Designing a minibinder for a Rathayibacter SMI1/KNR4 family protein

The target is an SMI1/KNR4 family protein from Rathayibacter, or possibly one domain of it. Its site combines a partly hydrophobic helical surface with neighbouring loops.

Target sequence: MRFAASVCGLFIPAEFAEFWKIQNGLEHDGNVFYHVDAELSDDINPLDVSTNNAVIASNIIWHEVEEQRRYTFLGDGNIDWFVYDIEREKYLILDKPSAEEMEMFDTFDEFFSAILTRWVDQR

Starting binder, 65 residues: GSIRVVKAVIIKAKGRYLLAYLYYDKNYRLNQRLRLFTSKTDLKKAMRELGIDPKDVKVYTFDDN

In silico complex, binder last:
Amino acid sequence: MRFAASVCGLFIPAEFAEFWKIQNGLEHDGNVFYHVDAELSDDINPLDVSTNNAVIASNIIWHEVEEQRRYTFLGDGNIDWFVYDIEREKYLILDKPSAEEMEMFDTFDEFFSAILTRWVDQR
Amino acid sequence: GSIRVVKAVIIKAKGRYLLAYLYYDKNYRLNQRLRLFTSKTDLKKAMRELGIDPKDVKVYTFDDN
Repeated sequence: MRFAASVCGLFIPAEFAEFWKIQNGLEHDGNVFYHVDAELSDDINPLDVSTNNAVIASNIIWHEVEEQRRYTFLGDGNIDWFVYDIEREKYLILDKPSAEEMEMFDTFDEFFSAILTRWVDQR
Repeated sequence: GSIRVVKAVIIKAKGRYLLAYLYYDKNYRLNQRLRLFTSKTDLKKAMRELGIDPKDVKVYTFDDN
């Protein structure tokens, strides 16, 4: 059993790494789940800035705010961040940019389902 | 002009440059954007167009071993 993996010093929850095998990133109406970085993939599109949501690069820039380094950023939307809290081992939805914790989930499946339900219901 | 870049970094890997930056869009939402460059000249041009001062930008280097 693999609980977690480090990629360039970034803690990746095992459930999210397994999700990449099924779906390497996802985007819907300005909401994204990050994909494996270009350095680890042959699928590089240098002209498509809006779909270049690589997990390592995204976390490097979000972690420029020191207080945000406690989270692994898994994705974001217009007003929220989708993260994993490393110490608590929980998935969270944070308000962007305040980092106020809006929702907390025990498992990736609950977290992912809740986010997708919000995306569909935004119609 | 209509975006406000508030933070940027350069990530160098595999002979390429990723410009990662944070900006507020026209609706005042905080976003991140990644742009891939294969030449330093094009990177510098993009940074000038975005108003990014190279002196304010951290550079992260990842070797491909």

The binder lays its strands across target Ala57, Ile60, Ile61 and Trp62, with polar contacts to target Ser58, Glu64 and Lys96. All structures and binding outcomes here are computed, not measured in a laboratory. Each design makes changes to the best binder so far, called the working design.

1. Q: What happens with lysine in place of Ala8 and asparagine in place of Lys58? A: Predicted binding is greatly reduced, and neither change is kept. Ala8 only grazes target Ile61, while Lys58 forms a salt bridge with target Glu64. Asparagine cannot preserve that charge pairing, and lysine may crowd position 8, but the design cannot be placed reliably on the target, so the cause stays open.

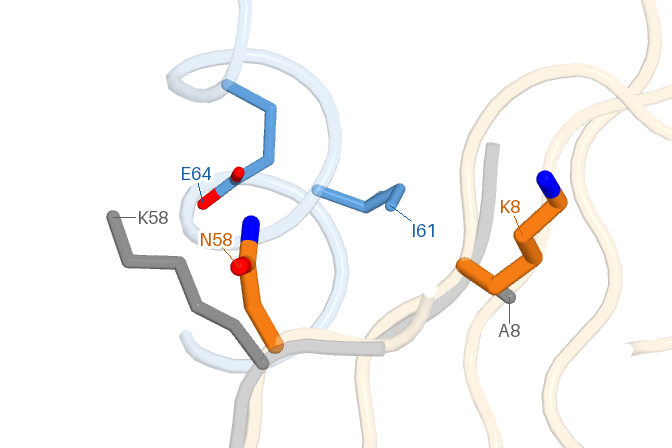
Lysine in place of Ala8 and asparagine in place of Lys58 are overlaid on the earlier pose, with old side chains gray, new ones orange and target Ile61 and Glu64 blue. These views use one predicted model apiece and draw its polar contacts as dashes; the text follows the consensus of the predictions, so the two can differ.

2. Q: What does glutamate in place of Ala13 do? A: Predicted binding is improved, and this becomes the working design. Alanine, on the first strand, has no lasting contact, whereas glutamate rests against target Leu40 and hydrogen bonds to its backbone. Binder Arg16 also gains a bond to that backbone, and binder Ile11 and Lys14 meet target Phe3 and Ser41, respectively. The longer, polar side chain appears to anchor the binder to this target loop.

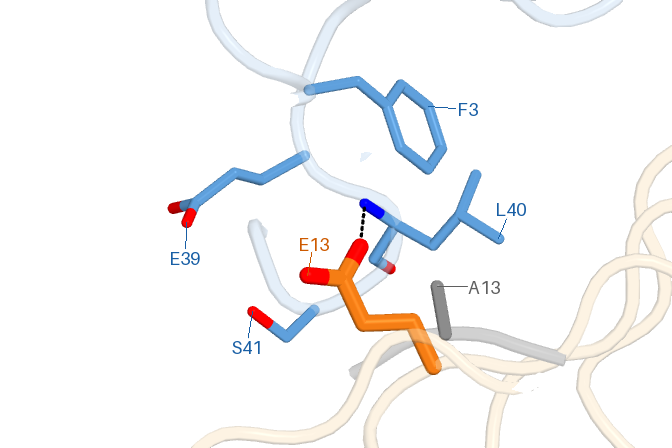
Glutamate in place of Ala13 is shown with target Phe3, Glu39, Leu40 and Ser41.

3. Q: How does asparagine in place of Leu36 fare? A: Predicted binding is weaker, so leucine stays. From the third strand, Leu36 nestles against target Ile44, Pro46 and Thr51; asparagine only brushes that region. Binder Arg16 gains a salt bridge to target Glu39, but binder Glu13 loses its bond to target Leu40. A polar amide probably suits this largely nonpolar patch poorly.

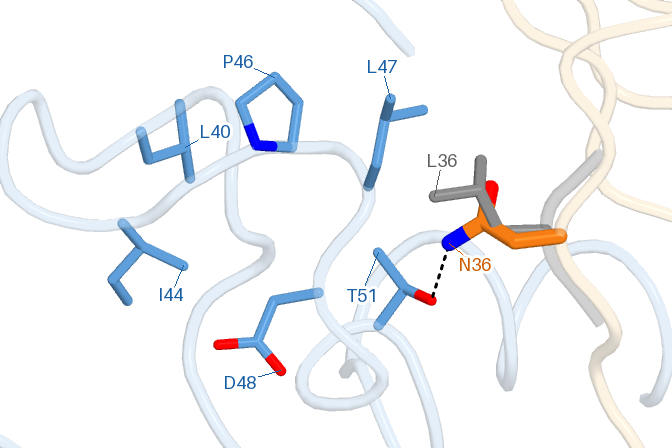
Asparagine in place of Leu36 is shown with target Ile44, Pro46, Leu47 and Thr51.

4. Q: What about aspartate in place of Leu30 with tryptophan in place of Phe62? A: The pair is predicted to be strongly deleterious and is dropped. Leu30 lies against target Trp62 and Lys96, and Phe62 against target Phe3, Val7 and Cys8. No dependable pose emerges for the new design. A charge in the first patch or a larger ring in the second could be responsible.

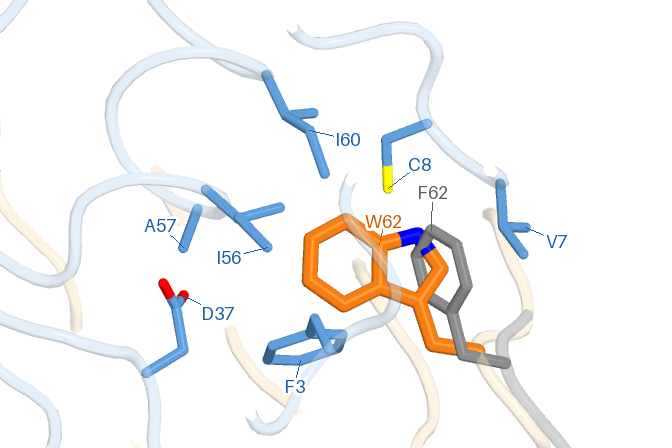
Tryptophan in place of Phe62 is overlaid on the earlier pose near target Phe3, Val7, Cys8 and Ile60.

5. Q: What follows from isoleucine in place of Leu22 and proline in place of Gln32? A: Predicted binding is much weaker, and the working design stands. Leu22 contacts target Ile61 and Trp62, while Gln32 hydrogen bonds to target Asn53 and Ser58. The new complex is too uncertain to read. Proline is the likelier culprit, since it lacks glutamine's polar side chain and tends to disrupt strands.

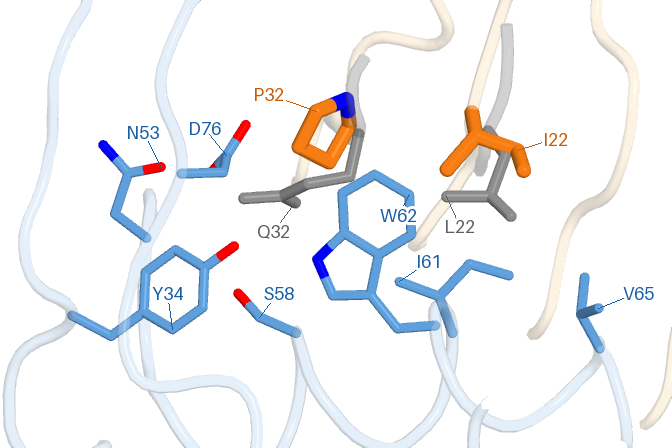
Isoleucine in place of Leu22 and proline in place of Gln32 are overlaid on the earlier pose near target Asn53, Ser58, Ile61 and Trp62.

6. Q: How do threonine in place of Arg29 and isoleucine in place of Tyr60 perform? A: They are predicted to impair binding severely and are discarded. Arg29 leans on target Asn78; Tyr60, on the fourth strand, covers target Ile60 and hydrogen bonds to target Glu64. Losing tyrosine's ring and hydroxyl may matter, but the changes come together and yield no trustworthy pose.

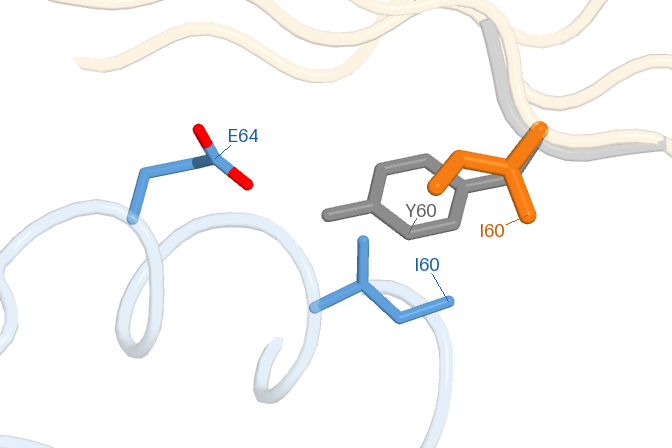
Isoleucine in place of Tyr60 is overlaid on the earlier pose beside target Ile60 and Glu64.

7. Q: What comes of glutamine in place of Leu18 and valine in place of Leu36? A: This design is predicted to bind more weakly and is set aside. Leu18, on the second strand, contacts target Leu40, whereas glutamine merely skims target Ala57. Of Leu36's contacts, valine keeps just a faint touch on target Thr51. Binder Glu13 also lets go of target Leu40, suggesting that one or both leucines support that anchor.

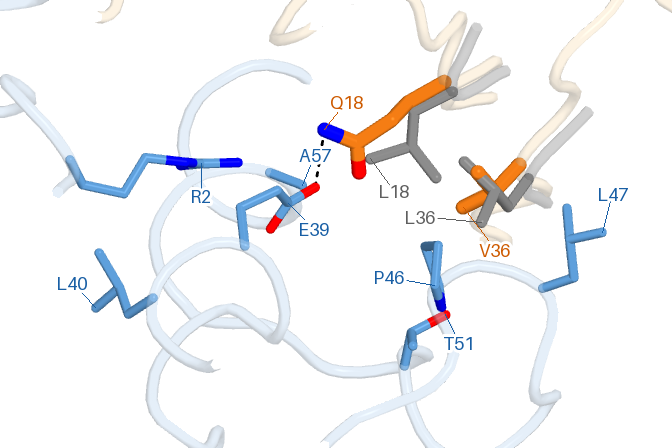
Glutamine in place of Leu18 and valine in place of Leu36 are shown with target Leu40, Pro46, Thr51 and Ala57.

8. Q: What is the effect of glutamine in place of Arg33? A: Predicted binding is essentially unchanged, and arginine stays. Either residue at this third-strand position hardly reaches target Asn52, which may explain the tolerance. New contacts elsewhere, including a salt bridge from binder Lys14 to target Glu39, bring no clear benefit.

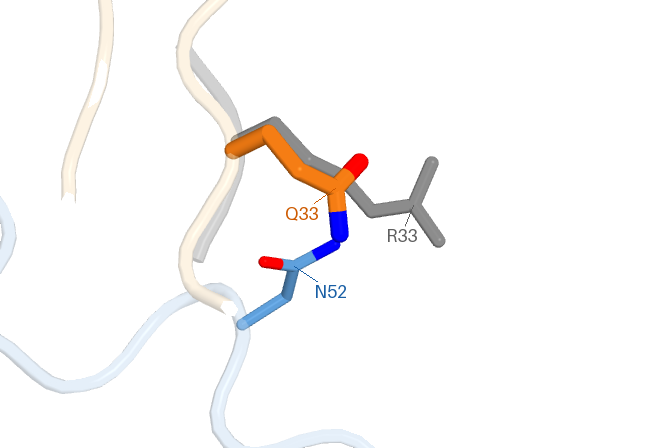
Glutamine in place of Arg33 is shown with target Asn52.

9. Q: What happens with isoleucine in place of Glu13? A: Predicted binding is sharply reduced, so glutamate remains. Isoleucine's side chain cannot hydrogen bond to the backbone of target Leu40. The binder shifts, bringing Ile13 against target Ser113, and binder Arg16 loses its own bond to target Leu40. Hydrophobic bulk seems a poor substitute for the polar anchor.

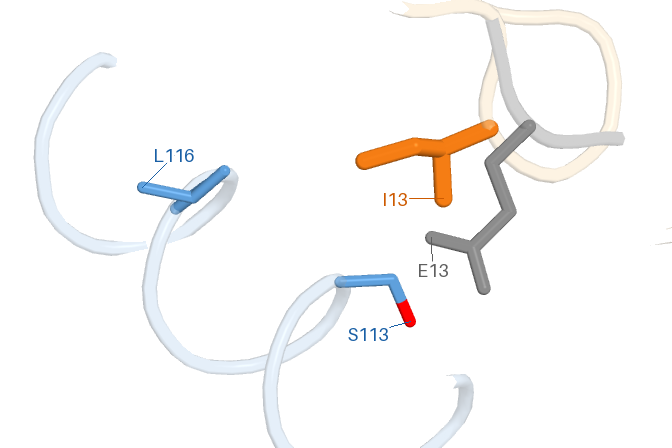
Isoleucine in place of Glu13 is shown near target Ser113 and Leu116, with the old binder overlaid on the new pose.

10. Q: How does isoleucine in place of Leu36 fare? A: The design is predicted to bind far more weakly and is rejected. Leucine's packing gives way to glancing contacts with target Leu40, Pro46 and Val49, and binder Glu13 again loses its hydrogen bond. Since both side chains are hydrophobic and similar in size, shape probably matters: isoleucine branches closer to the backbone.

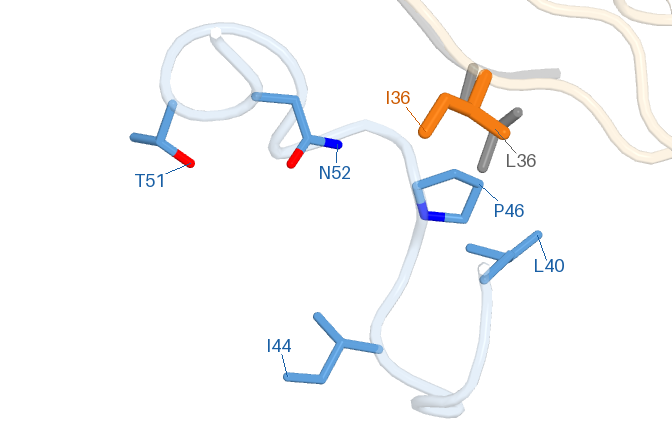
Isoleucine in place of Leu36 is shown with target Leu40, Ile44, Pro46 and Thr51.

11. Q: What does leucine in place of Tyr24 do? A: It is predicted to be highly deleterious, and tyrosine is retained. Tyr24, on the second strand, scarcely meets target Pro97, yet with leucine the binder has no reliable placement. The contacts do not explain this loss.

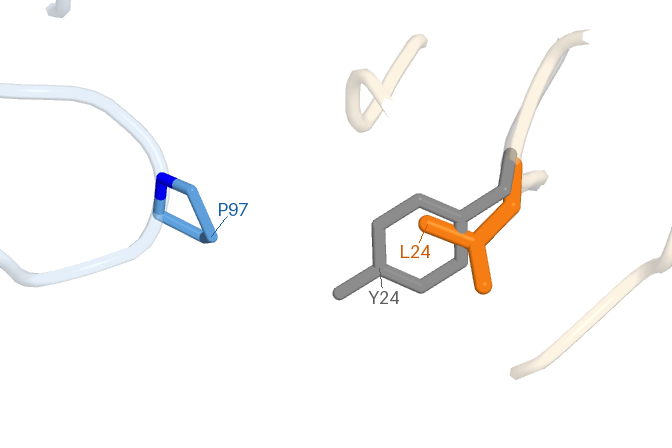
Leucine in place of Tyr24 is overlaid on the earlier pose beside target Pro97.

12. Q: What follows from isoleucine in place of Leu22 and lysine in place of Gln32? A: Predicted binding is stronger, and both changes enter the working design. Ile22 keeps leucine's contacts with target Ile61 and Trp62. Like glutamine, Lys32 meets target Trp62 and hydrogen bonds to target Asn53, but it trades the bond to target Ser58 for one to the backbone of target Asn52. It also lies along target Tyr34, Ser58 and Ile61. A long nonpolar stem with a polar tip plausibly suits this mixed surface, although the gain belongs to the pair. Design 5 differs from this one only at position 32, which implicates its proline.

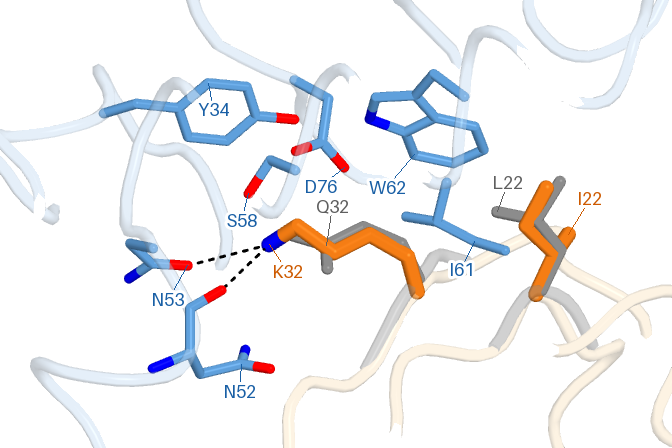
Isoleucine in place of Leu22 and lysine in place of Gln32 are shown with target Tyr34, Asn52, Asn53, Ser58, Ile61 and Trp62.

13. Q: What about serine in place of Leu34? A: The change is predicted to be neutral and is not adopted. Serine gives up leucine's packing against target Thr51, Asn52 and Ala57 but preserves the backbone hydrogen bond to target Asn52. At this point on the third strand, the backbone may count for more than the side chain.

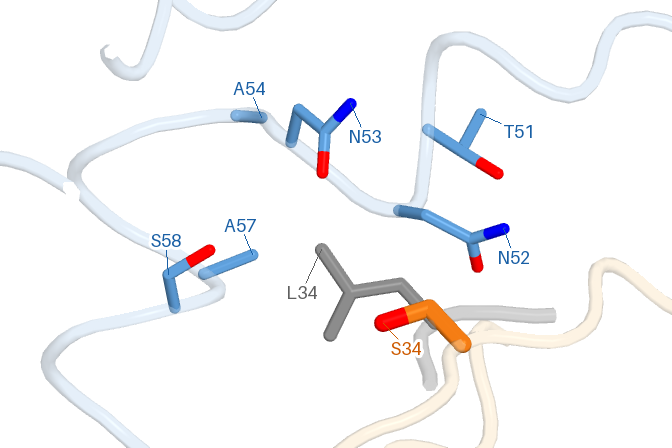
Serine in place of Leu34 is shown with target Thr51, Asn52 and Ala57.

14. Q: How do arginine in place of Lys7 and aspartate in place of Arg29 perform? A: Predicted binding is about the same, so neither is carried forward. Arg7 rests on target Glu64 as lysine does, while Asp29 keeps little of arginine's contact with target Asn78. This tolerance at position 29 hints, without proof, that losing binder Tyr60 is the larger problem in design 6.

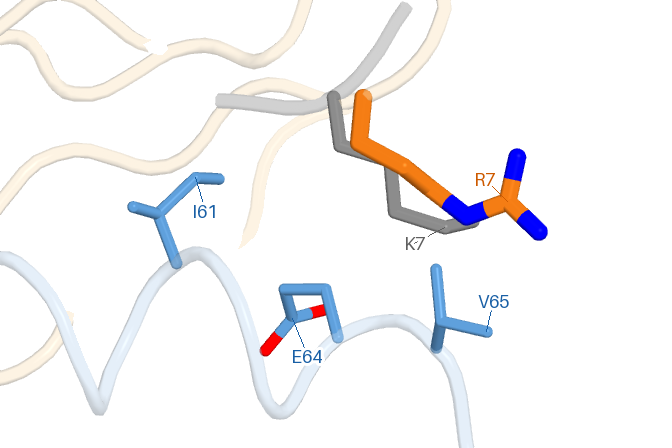
Arginine in place of Lys7 is shown with target Ile61, Glu64 and Val65.

15. Q: What comes of arginine in place of Lys14 and phenylalanine in place of Lys58? A: Predicted binding is effectively unchanged, and both loop lysines stay. Their respective salt bridges to target Glu39 and Glu64 disappear: Arg14 only grazes its partner, and Phe58 has no persistent contact. These bridges may contribute little, or their loss may be offset by relieving repulsion, such as that between binder Lys58 and target Arg69.

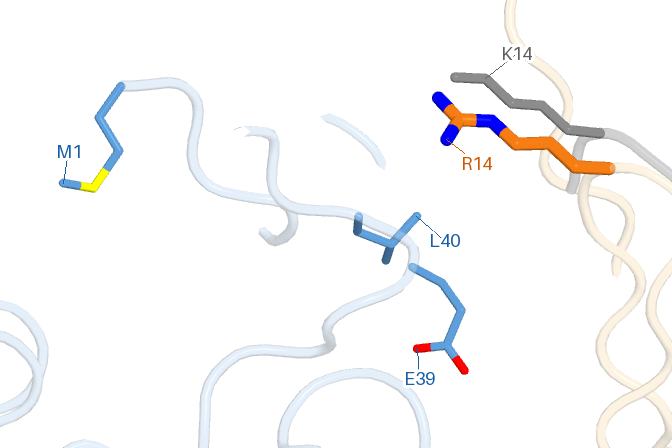
Arginine in place of Lys14 is shown with target Met1, Glu39 and Leu40.

16. Q: What is the effect of leucine in place of Arg35? A: It is predicted to be neutral, leaving the working design as it is. Neither side chain steadily engages the target. Neighbours along a strand point in opposite directions, which may be why this position is more forgiving than binder position 36.

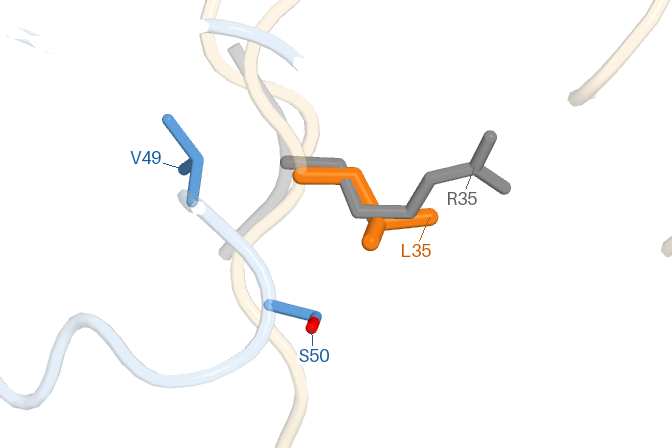
Leucine in place of Arg35 is shown with target Val49 and Ser50.

17. Q: What happens with arginine in place of Glu13 and tyrosine in place of Lys32? A: Predicted binding is far weaker, and both are dropped. Arginine reverses the charge at the anchor to target Leu40, while tyrosine puts a rigid ring where flexible lysine reaches target Asn52 and Asn53. Either could be harmful, and there is no credible pose to help tell them apart.

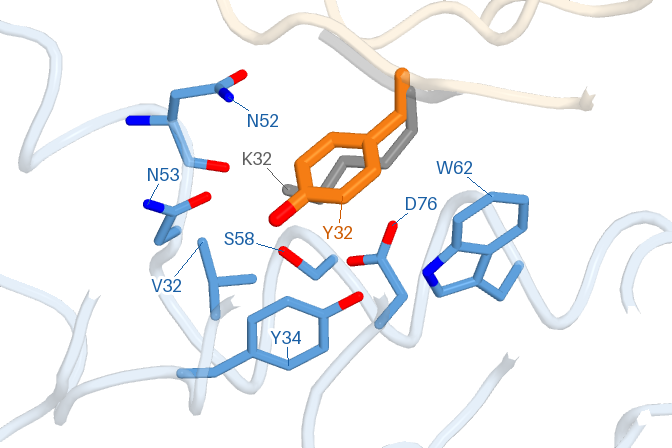
Tyrosine in place of Lys32 is overlaid on the earlier pose near target Tyr34, Asn52, Asn53, Ser58 and Trp62.

18. Q: How does arginine in place of Ala20 fare? A: It is predicted to impair binding greatly, so alanine stays. Ala20, on the second strand, sits against target Ile61. Arginine keeps that contact and adds hydrogen bonds to target Asn52, Ala57 and Ser58. However, binder Ile11 leaves target Ala57, and binder Lys32 exchanges its bond to target Asn52 for a salt bridge with target Asp76. A large charged group here probably disturbs the surrounding fit more than its bonds repay.

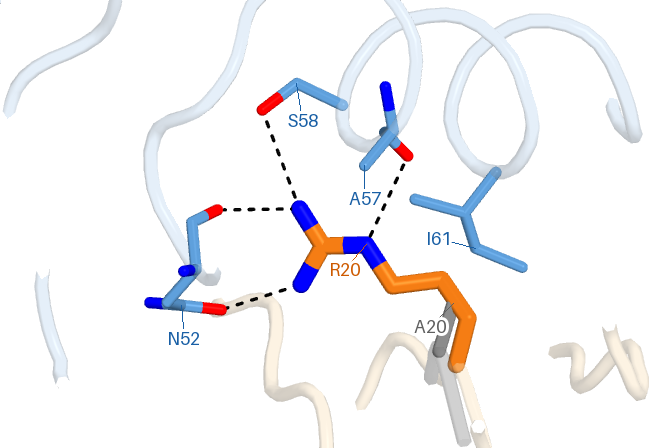
Arginine in place of Ala20 is shown with target Asn52, Ala57, Ser58 and Ile61.

19. Q: What does serine in place of Asp63 do? A: Predicted binding is practically unchanged, and aspartate is kept. This loop position near the binder's end makes no sustained target contact with either residue, consistent with the lack of effect.

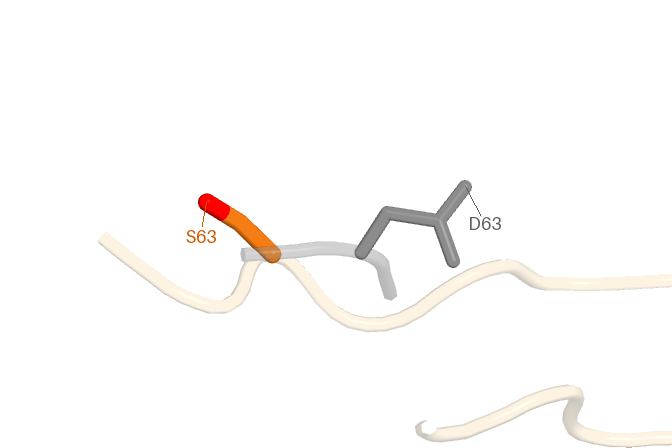
Serine in place of Asp63 is shown with the old binder overlaid on the new pose and no target residue near enough to draw.

The best overall is design 12, which carries glutamate in place of Ala13, isoleucine in place of Leu22 and lysine in place of Gln32. It is predicted to bind much more tightly than the starting binder, and its interface is modelled with confidence.

Final binder: GSIRVVKAVIIKEKGRYLLAYIYYDKNYRLNKRLRLFTSKTDLKKAMRELGIDPKDVKVYTFDDN

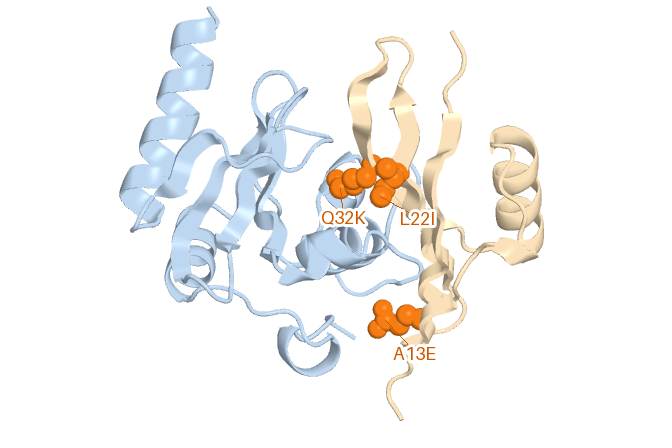
The final complex is shown with the target pale blue, the binder pale orange and the side chains that differ from the start as orange spheres.

The predictions favor a hydrophobic strand face over target Ala57, Ile60, Ile61 and Trp62. Binder Val9, Ile11, Ile22, Leu30, Tyr60 and Phe62 supply it, around a small Ala20, although most of these are not tested singly. They also favor polar side chains that reach the target's backbone: Glu13 for target Leu40, and Lys32, introduced alongside Ile22, for target Asn52. Leucine is preferred at binder position 36 and tyrosine at 24, even though neither is among the final design's main contacts. Binder positions 7, 14, 29, 33, 34, 35, 58 and 63 each tolerate a change without predicted gain.

The predictions argue against arginine at binder position 20, isoleucine at 13, leucine at 24, proline at 32, and polar or beta-branched replacements for Leu36. Paired changes also suggest caution in replacing binder Ala8, Leu18, Leu30, Tyr60 or Phe62.